# Refining a minibinder against an IPExxxVDY family protein

The target was an IPExxxVDY family protein from an unclassified member of the Bacteroidota.

Target sequence: MPRKHTLAYVSQEEYRVIAIISSLKDYRFTFFLNQVLGIDLIHYDDIAYARSGDVMCTYSWFCFHDAQLHTNYYLISNKHSGGALLATVKEADYLLLIKNLTDPDRVKQLVSDIRTITNVVTAFEVQPQSVKDMNALLDTNENHEMEQLMKK

Starting minibinder, 69 residues: DEEEEDLTEEEELERNMELLKRFAALAKTVAKIFGPSPEVEEMLEGLEQFFEKHPEMREKYEEYLAENQ

Structure prediction before any mutation:
Amino acid sequence: MPRKHTLAYVSQEEYRVIAIISSLKDYRFTFFLNQVLGIDLIHYDDIAYARSGDVMCTYSWFCFHDAQLHTNYYLISNKHSGGALLATVKEADYLLLIKNLTDPDRVKQLVSDIRTITNVVTAFEVQPQSVKDMNALLDTNENHEMEQLMKK
Amino acid sequence: DEEEEDLTEEEELERNMELLKRFAALAKTVAKIFGPSPEVEEMLEGLEQFFEKHPEMREKYEEYLAENQ
């Protein structure tokens, strides 16, 4: 069994982040998202994230690895009664994280495709450097991904 | 909550209005943090696409904003 890998530093430049407002619940939103983006997000265990104080909150977590492009997609719920995952965009319902997207024009197309979903009022890219807690989220996401993929 | 298979026209309008109220709250936060920025421009482009899908909602949103200045 390989040793647990903790990324001591996560390069924000490897990531693109899209914030989304939608009334759809996670399974339904993910169904339409997969259809319009041509990907296959699959539901894994919820990701745990420590909020202020002792409060540990869990958020729905979906993942897809595109082996041909070496691109990873993560759809994460942003809403919880204990607080939003990213407070900077607390009114957003979902965050779509994309690791290792090499085509800069692809993000604009992804955003445009997401906006075609009927129950989406907006989607927009957030620069990771503009968000105070982004490194903590990205580090937590990478540890969670390793844990989920090592189970099988 | 509930399955969305058979929303009445009134129920769909209410849900769309709720989404727009949440958009208005987000827009205030994003504009404060990012200022004039690509994030703000993209967010507003999304709203225009929403109005293309739901043209009846533009006037209702404008009325909401006027009442909640």
């Amino acid at each position: 069994m390989p040793r647990k890998h903790t990324l001591a530093y996560v390069s924000q430049e490897e990531y693109r982040v899209i914030a989304i407002i939608s009334s759809l619940k996670d399974y339904r939103f993910t169904f339409f998202l997969n259809q319009v983006l041509g990907i296959d997000l699959i539901h894994y265990d919820d990701i745990a994230y420590a909020r202020s104080g002792d409060v540990m909150c869990t958020y729905s977590w979906f993942c897809f690895h595109d082996a041909q492009l070496h691109t990873n997609y993560y759809l994460i719920s942003n809403k919880h009664s204990g607080g939003a995952l990213l407070a900077t965009v607390k009114e957003a319902d979902y965050l779509l994280l994309i690791k290792n997207l090499t085509d800069p024009d692809r993000v604009k197309q992804l955003v445009s495709d997401i906006r075609t979903i009927t129950n989406v009022v907006t989607a927009f890219e957030v620069q990771p450097q503009s968000v105070k807690d982004m490194n903590a989220l990205l580090d937590t996401n990478e540890n969670h991904e390793m844990e989920q993929l090592m189970k099988k | 909550d509930e399955e969305e298979e058979d929303l009445t026209e009134e129920e769909e309008l209410e849900r769309n209005m709720e989404l727009l109220k949440r958009f208005a709250a987000l827009a205030k936060t994003v504009a404060k943090i990012f200022g004039p920025s690509p994030e703000v421009e993209e967010m507003l482009e999304g709203l225009e696409q929403f109005f293309e899908k739901h043209p009846e909602m533009r006037e209702k949103y404008e009325e909401y904003l006027a009442e909640n200045q």

The site centred on the target's strand residues Ile21, Val121, Thr122 and Phe124, a largely nonpolar patch bordered by Thr88, Glu91, Asp93, Arg115 and Asn119. The binder covered it with two helices. Nothing was measured in a laboratory: all structures and outcomes were computed. Each step mutated the running best, initially the starting design.

## Step 1: p.Phe23Trp

Versus the running best, the p.Phe23Trp variant was predicted to be the weaker binder, and it was dropped. In helix 1, binder Phe23 had rested against target Val121 and Thr122. With tryptophan, the binder could not be placed reliably, perhaps because the larger ring did not fit.

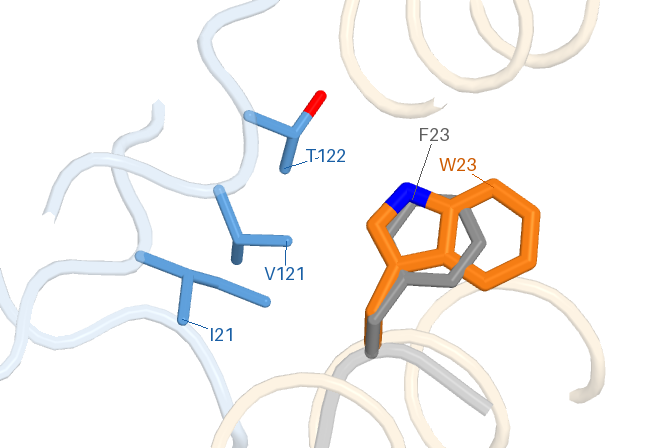
The p.Phe23Trp mutation, with the old side chain gray, the new one orange and target Ile21, Val121 and Thr122 blue. In every panel, a dashed line is a polar contact in that particular model; the discussion ignores those that don't recur across predictions.

## Step 2: p.Phe23Leu and p.Glu42Tyr

Under p.Phe23Leu and p.Glu42Tyr, predicted binding was impaired, and neither was kept. The binder gave up its ring at position 23 and a helix 2 glutamate that had touched target Phe124 and hydrogen-bonded to the backbone of target Glu125. No dependable complex emerged, and either mutation could have been responsible.

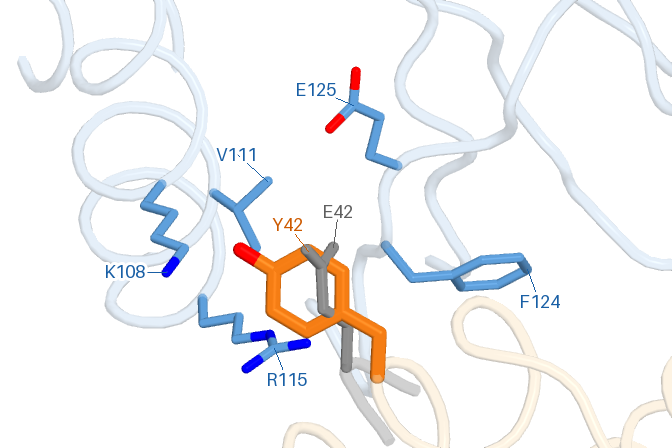
The p.Glu42Tyr mutation beside target Lys108, Val111, Arg115, Phe124 and Glu125.

## Step 3: p.Met43Ile and p.Gln49Tyr

In the presence of p.Met43Ile and p.Gln49Tyr, modelled binding appeared diminished, and both were discarded. In helix 2, binder Met43 had leaned on target Phe124, and binder Gln49 on target Arg115. The variant's placement was uncertain. Branched isoleucine or bulky tyrosine may have fitted less readily than the flexible originals.

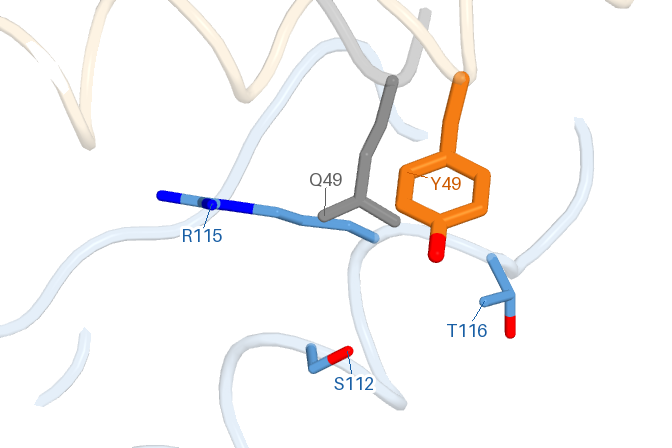
The p.Gln49Tyr mutation beside target Ser112, Arg115 and Thr116.

## Step 4: p.Ala31Val

Following p.Ala31Val, the binder was predicted to bind more strongly and became the running best. Neither residue at this helix 1 position contacted the target consistently, although binder Glu39 gained packing against target Val126. Valine may have acted indirectly, by filling space within the binder.

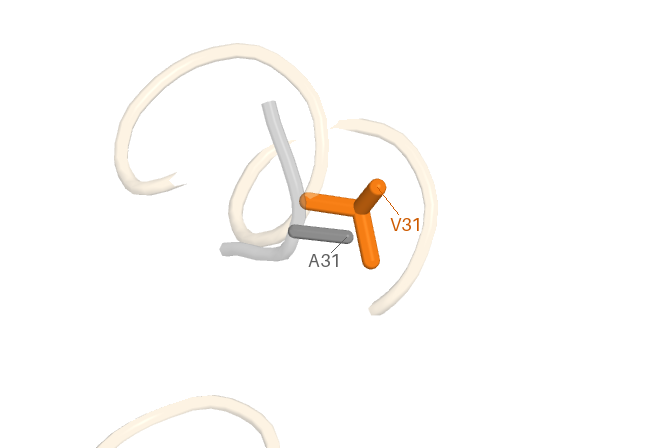
The p.Ala31Val mutation, with no target residue near enough to draw.

## Step 5: p.Val30Met

Swapped into the running best, p.Val30Met did not appreciably alter predicted binding and was not adopted. In helix 1, binder Val30 had only grazed target Val89 and Phe124, whereas the longer methionine settled against that phenylalanine. Binder Glu39 meanwhile lost its packing with target Phe124 and Val126, possibly cancelling the gain.

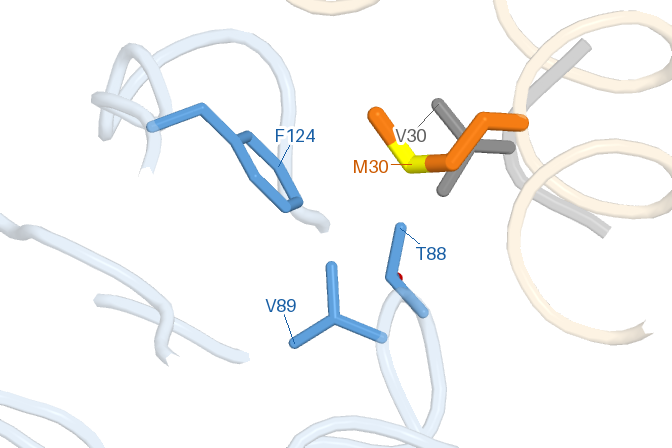
The p.Val30Met mutation beside target Thr88, Val89 and Phe124.

## Step 6: p.Val30Met, p.Ile33Tyr and p.His54Tyr

Versus the running best, the variant with p.Val30Met, p.Ile33Tyr and p.His54Tyr was predicted to be the stronger binder, and all three were carried forward. Binder Met30 again reached target Phe124, with the same losses at binder Glu39. Binder Tyr33 lost isoleucine's contact with target Thr88, while Tyr54, in a binder loop, newly brushed target Thr118. Since methionine alone had been neutral, at least one tyrosine probably mattered, but the contacts did not reveal which.

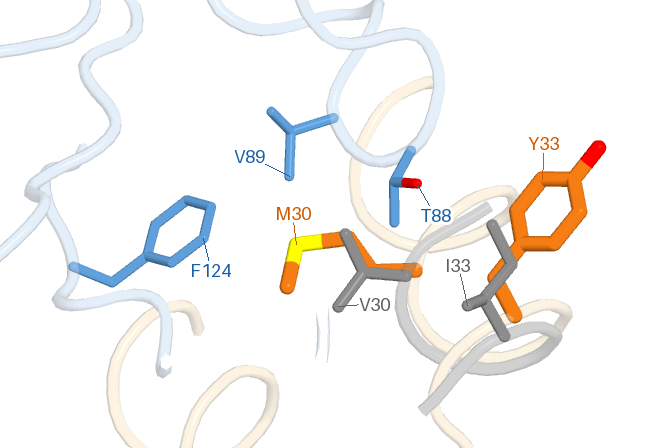
The p.Val30Met and p.Ile33Tyr mutations beside target Thr88, Val89 and Phe124.

## Step 7: p.Glu2Leu

Under p.Glu2Leu, computed binding improved, and the mutation was kept. This loop position made no lasting target contact before or after. Elsewhere, binder Arg15 gained packing and a hydrogen bond with target Asn119, and binder Tyr33 hydrogen-bonded to the backbone of target Ser130. How leucine could have caused these shifts was unclear.

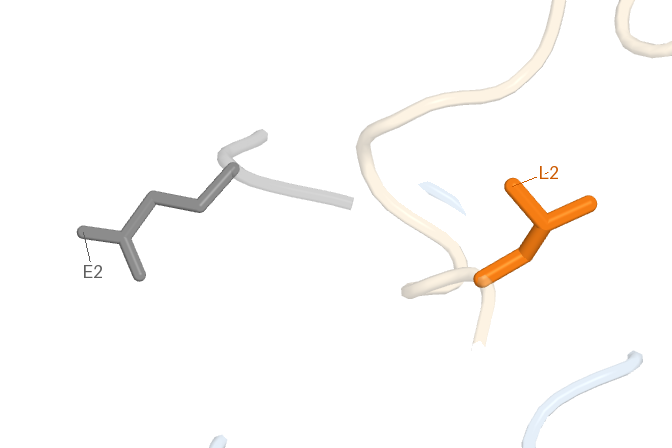
The p.Glu2Leu mutation, with the old binder laid onto the new pose and no target residue within drawing range.

## Step 8: p.Glu18Gly

In the presence of p.Glu18Gly, predicted binding appeared essentially unaffected, so the running best retained glutamate. Neither residue engaged the target. Glycine generally destabilizes helices, but no cost was evident at this spot in helix 1.

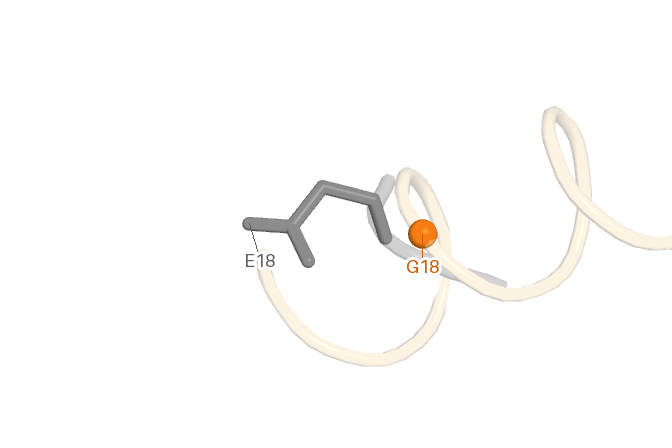
The p.Glu18Gly mutation, with no target residue close enough to show.

## Step 9: p.Phe34Tyr and p.Gly46Ser

Following p.Phe34Tyr and p.Gly46Ser, the binder was expected to bind more weakly, and the pair was dropped. Binder position 34 exchanged packing against target Thr88 and Ser130 for a hydrogen bond to the latter. In helix 2, binder Gly46 had skimmed target Arg115, Val121 and Thr122; serine pressed against the arginine and threonine and hydrogen-bonded to the threonine and the valine's backbone. However, binder Glu39 and Glu42 lost hydrogen bonds to the target backbone, suggesting that local gains disturbed the wider fit.

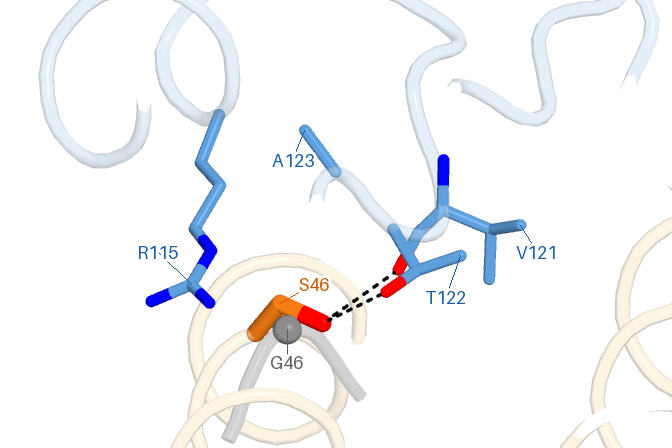
The p.Gly46Ser mutation beside target Arg115, Val121, Thr122 and Ala123.

## Step 10: p.Gly46Ser

Swapped into the running best alone, p.Gly46Ser impaired predicted binding and was rejected. Serine again touched target Arg115 and hydrogen-bonded to target Thr122, but the backbone of binder Met43 lost its bond to that threonine. Binder Arg15 and Tyr33 also lost contacts. Glycine, having no side chain, probably let the helix sit closer to the target strand.

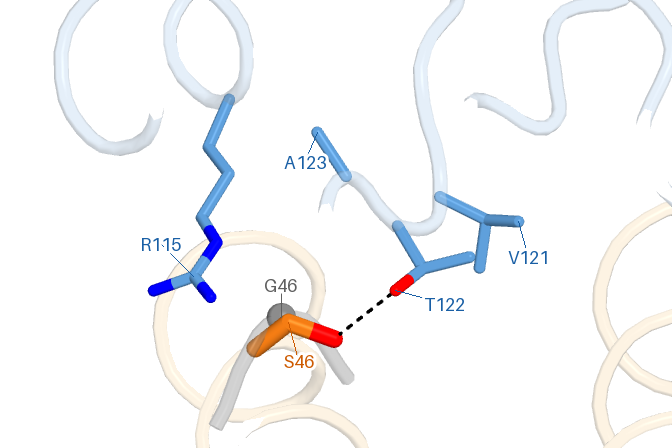
The p.Gly46Ser mutation with target Arg115, Val121, Thr122 and Ala123.

## Step 11: p.Tyr33Met

Versus the running best, the p.Tyr33Met variant was modelled as the weaker binder, so tyrosine stayed. Methionine preserved packing against target Thr88 but had no hydroxyl to bond with the backbone of target Ser130, a plausible reason for the decline.

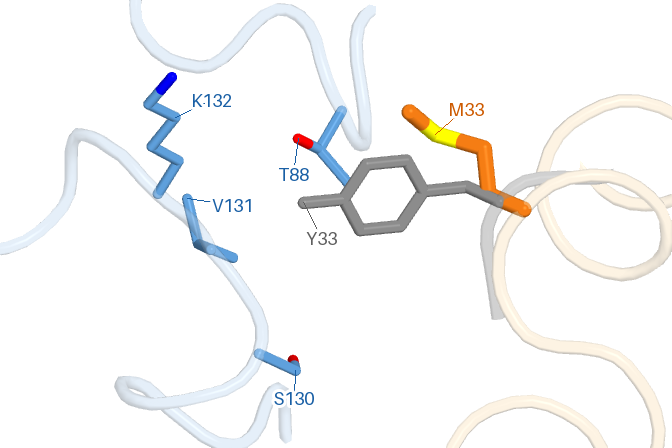
The p.Tyr33Met mutation beside target Thr88, Ser130, Val131 and Lys132.

## Step 12: p.Leu19Ala and p.Phe34Tyr

Under p.Leu19Ala and p.Phe34Tyr, predicted binding improved, and both helix 1 mutations entered the running best. Binder Leu19 had lain against target Ser22, Ser23, Asn119 and Val121, whereas alanine made only glancing contacts. Binder Tyr34 kept the ring's packing with target Thr88 but not target Ser130. Binder Glu12 replaced binder Arg15 as a partner of target Asn119. Removing leucine from a fairly polar patch may have let the helix resettle, but neither mutation was tested alone.

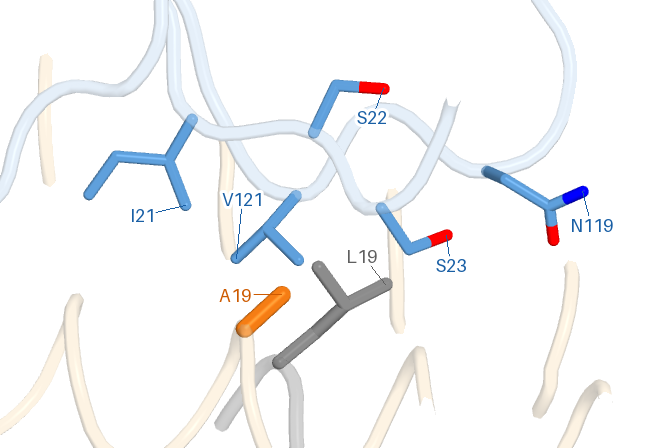
The p.Leu19Ala mutation beside target Ile21, Ser22, Ser23, Asn119 and Val121.

## Step 13: p.Leu47Gln

In the presence of p.Leu47Gln, computed binding appeared greatly diminished, and leucine was retained. Binder Leu47 had shared a backbone-to-backbone hydrogen bond with target Val121; glutamine merely grazed target Val121 and Thr122. The nonpolar side chain had probably helped hold helix 2 in position for that bond.

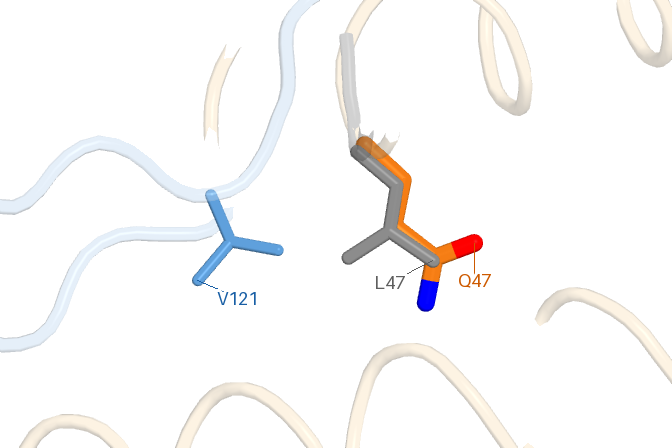
The p.Leu47Gln mutation beside target Val121.

## Step 14: p.Gly46Ser

Following p.Gly46Ser, now alongside binder Ala19 and Tyr34, the design was predicted to bind far more weakly and was discarded. Serine again engaged target Arg115 and Thr122, but binder Leu26, Met30 and Tyr34 lost their packing with target Val89, Phe124 and Thr88, respectively. Extra bulk beneath helix 2 may have lifted part of helix 1.

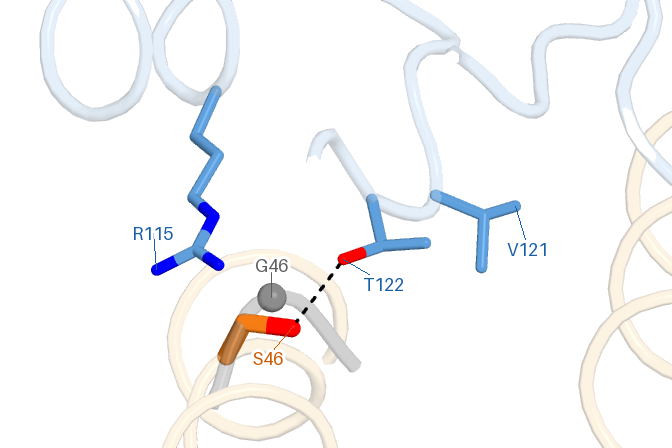
The p.Gly46Ser mutation beside target Arg115, Val121 and Thr122.

## Step 15: p.Tyr33Met and p.Gly46Ser

Swapped into the running best together, p.Tyr33Met and p.Gly46Ser impaired modelled binding, and neither was kept. Binder Tyr33 by then lacked a stable target contact, while methionine reached target Thr88 and serine bonded to target Thr122. Yet binder Leu26 and Tyr34 again lost packing, consistent with crowding at position 46.

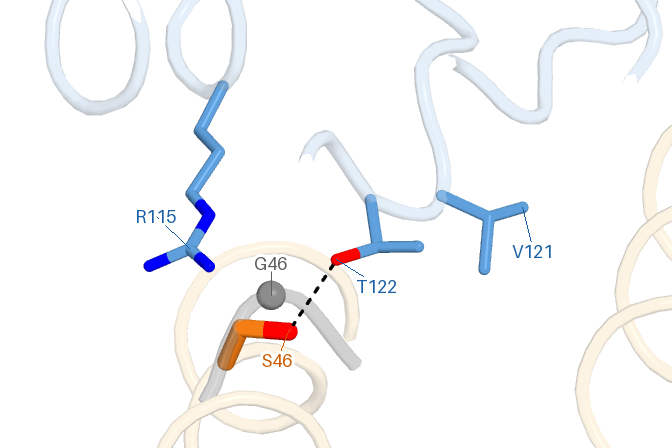
The p.Gly46Ser mutation with target Arg115, Val121 and Thr122.

## Step 16: p.Glu9Pro and p.Gly46Ser

Versus the running best, the variant with p.Glu9Pro and p.Gly46Ser was predicted to be the weaker binder and was set aside. Binder position 9, early in helix 1, engaged the target with neither residue. Serine's bond to target Thr122 came with the same packing losses as in step 14, again suggesting a poor fit.

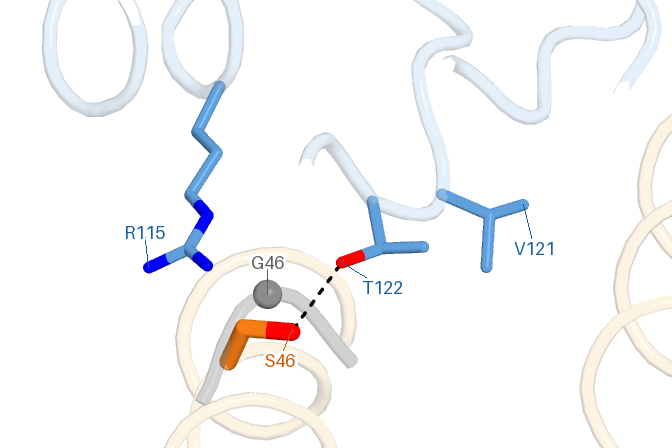
The p.Gly46Ser mutation near target Arg115, Val121 and Thr122.

## What this target wanted from a binder

The overall best came from step 12 and carried p.Glu2Leu, p.Leu19Ala, p.Val30Met, p.Ala31Val, p.Ile33Tyr, p.Phe34Tyr and p.His54Tyr. It was predicted to bind far better than the starting design, with a confidently modelled interface.

Final sequence: DLEEEDLTEEEELERNMEALKRFAALAKTMVKYYGPSPEVEEMLEGLEQFFEKYPEMREKYEEYLAENQ

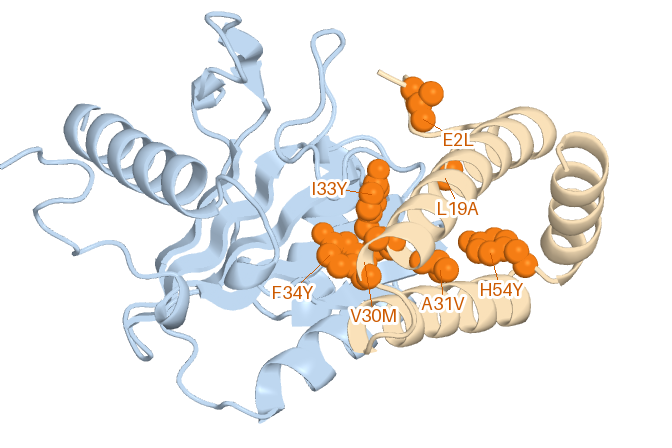
The final complex, with the target pale blue, the binder pale orange and side chains differing from the start as orange spheres.

The predictions favored a nonpolar centre: binder Phe23 and Phe50 over target Val121, and binder Leu26, Met30 and Met43 around target Phe124. Polar partners lined the rim, where binder Arg22 and Glu45 formed salt bridges with target Asp93 and Arg115, respectively, and binder Glu12, Asn16 and Tyr54 hydrogen-bonded to target Asn119. The predictions also favored binder Leu2 and Val31 without direct contact, tyrosine over methionine at position 33, and a small Ala19 paired with Tyr34.

Most clearly, they favored glycine at binder position 46 and nonpolar leucine at 47, where helix 2 met the target strand. The changes they disfavored were serine at 46, despite its added hydrogen bonding, glutamine at 47 and tryptophan at 23, along with the pairs p.Phe23Leu with p.Glu42Tyr and p.Met43Ile with p.Gln49Tyr.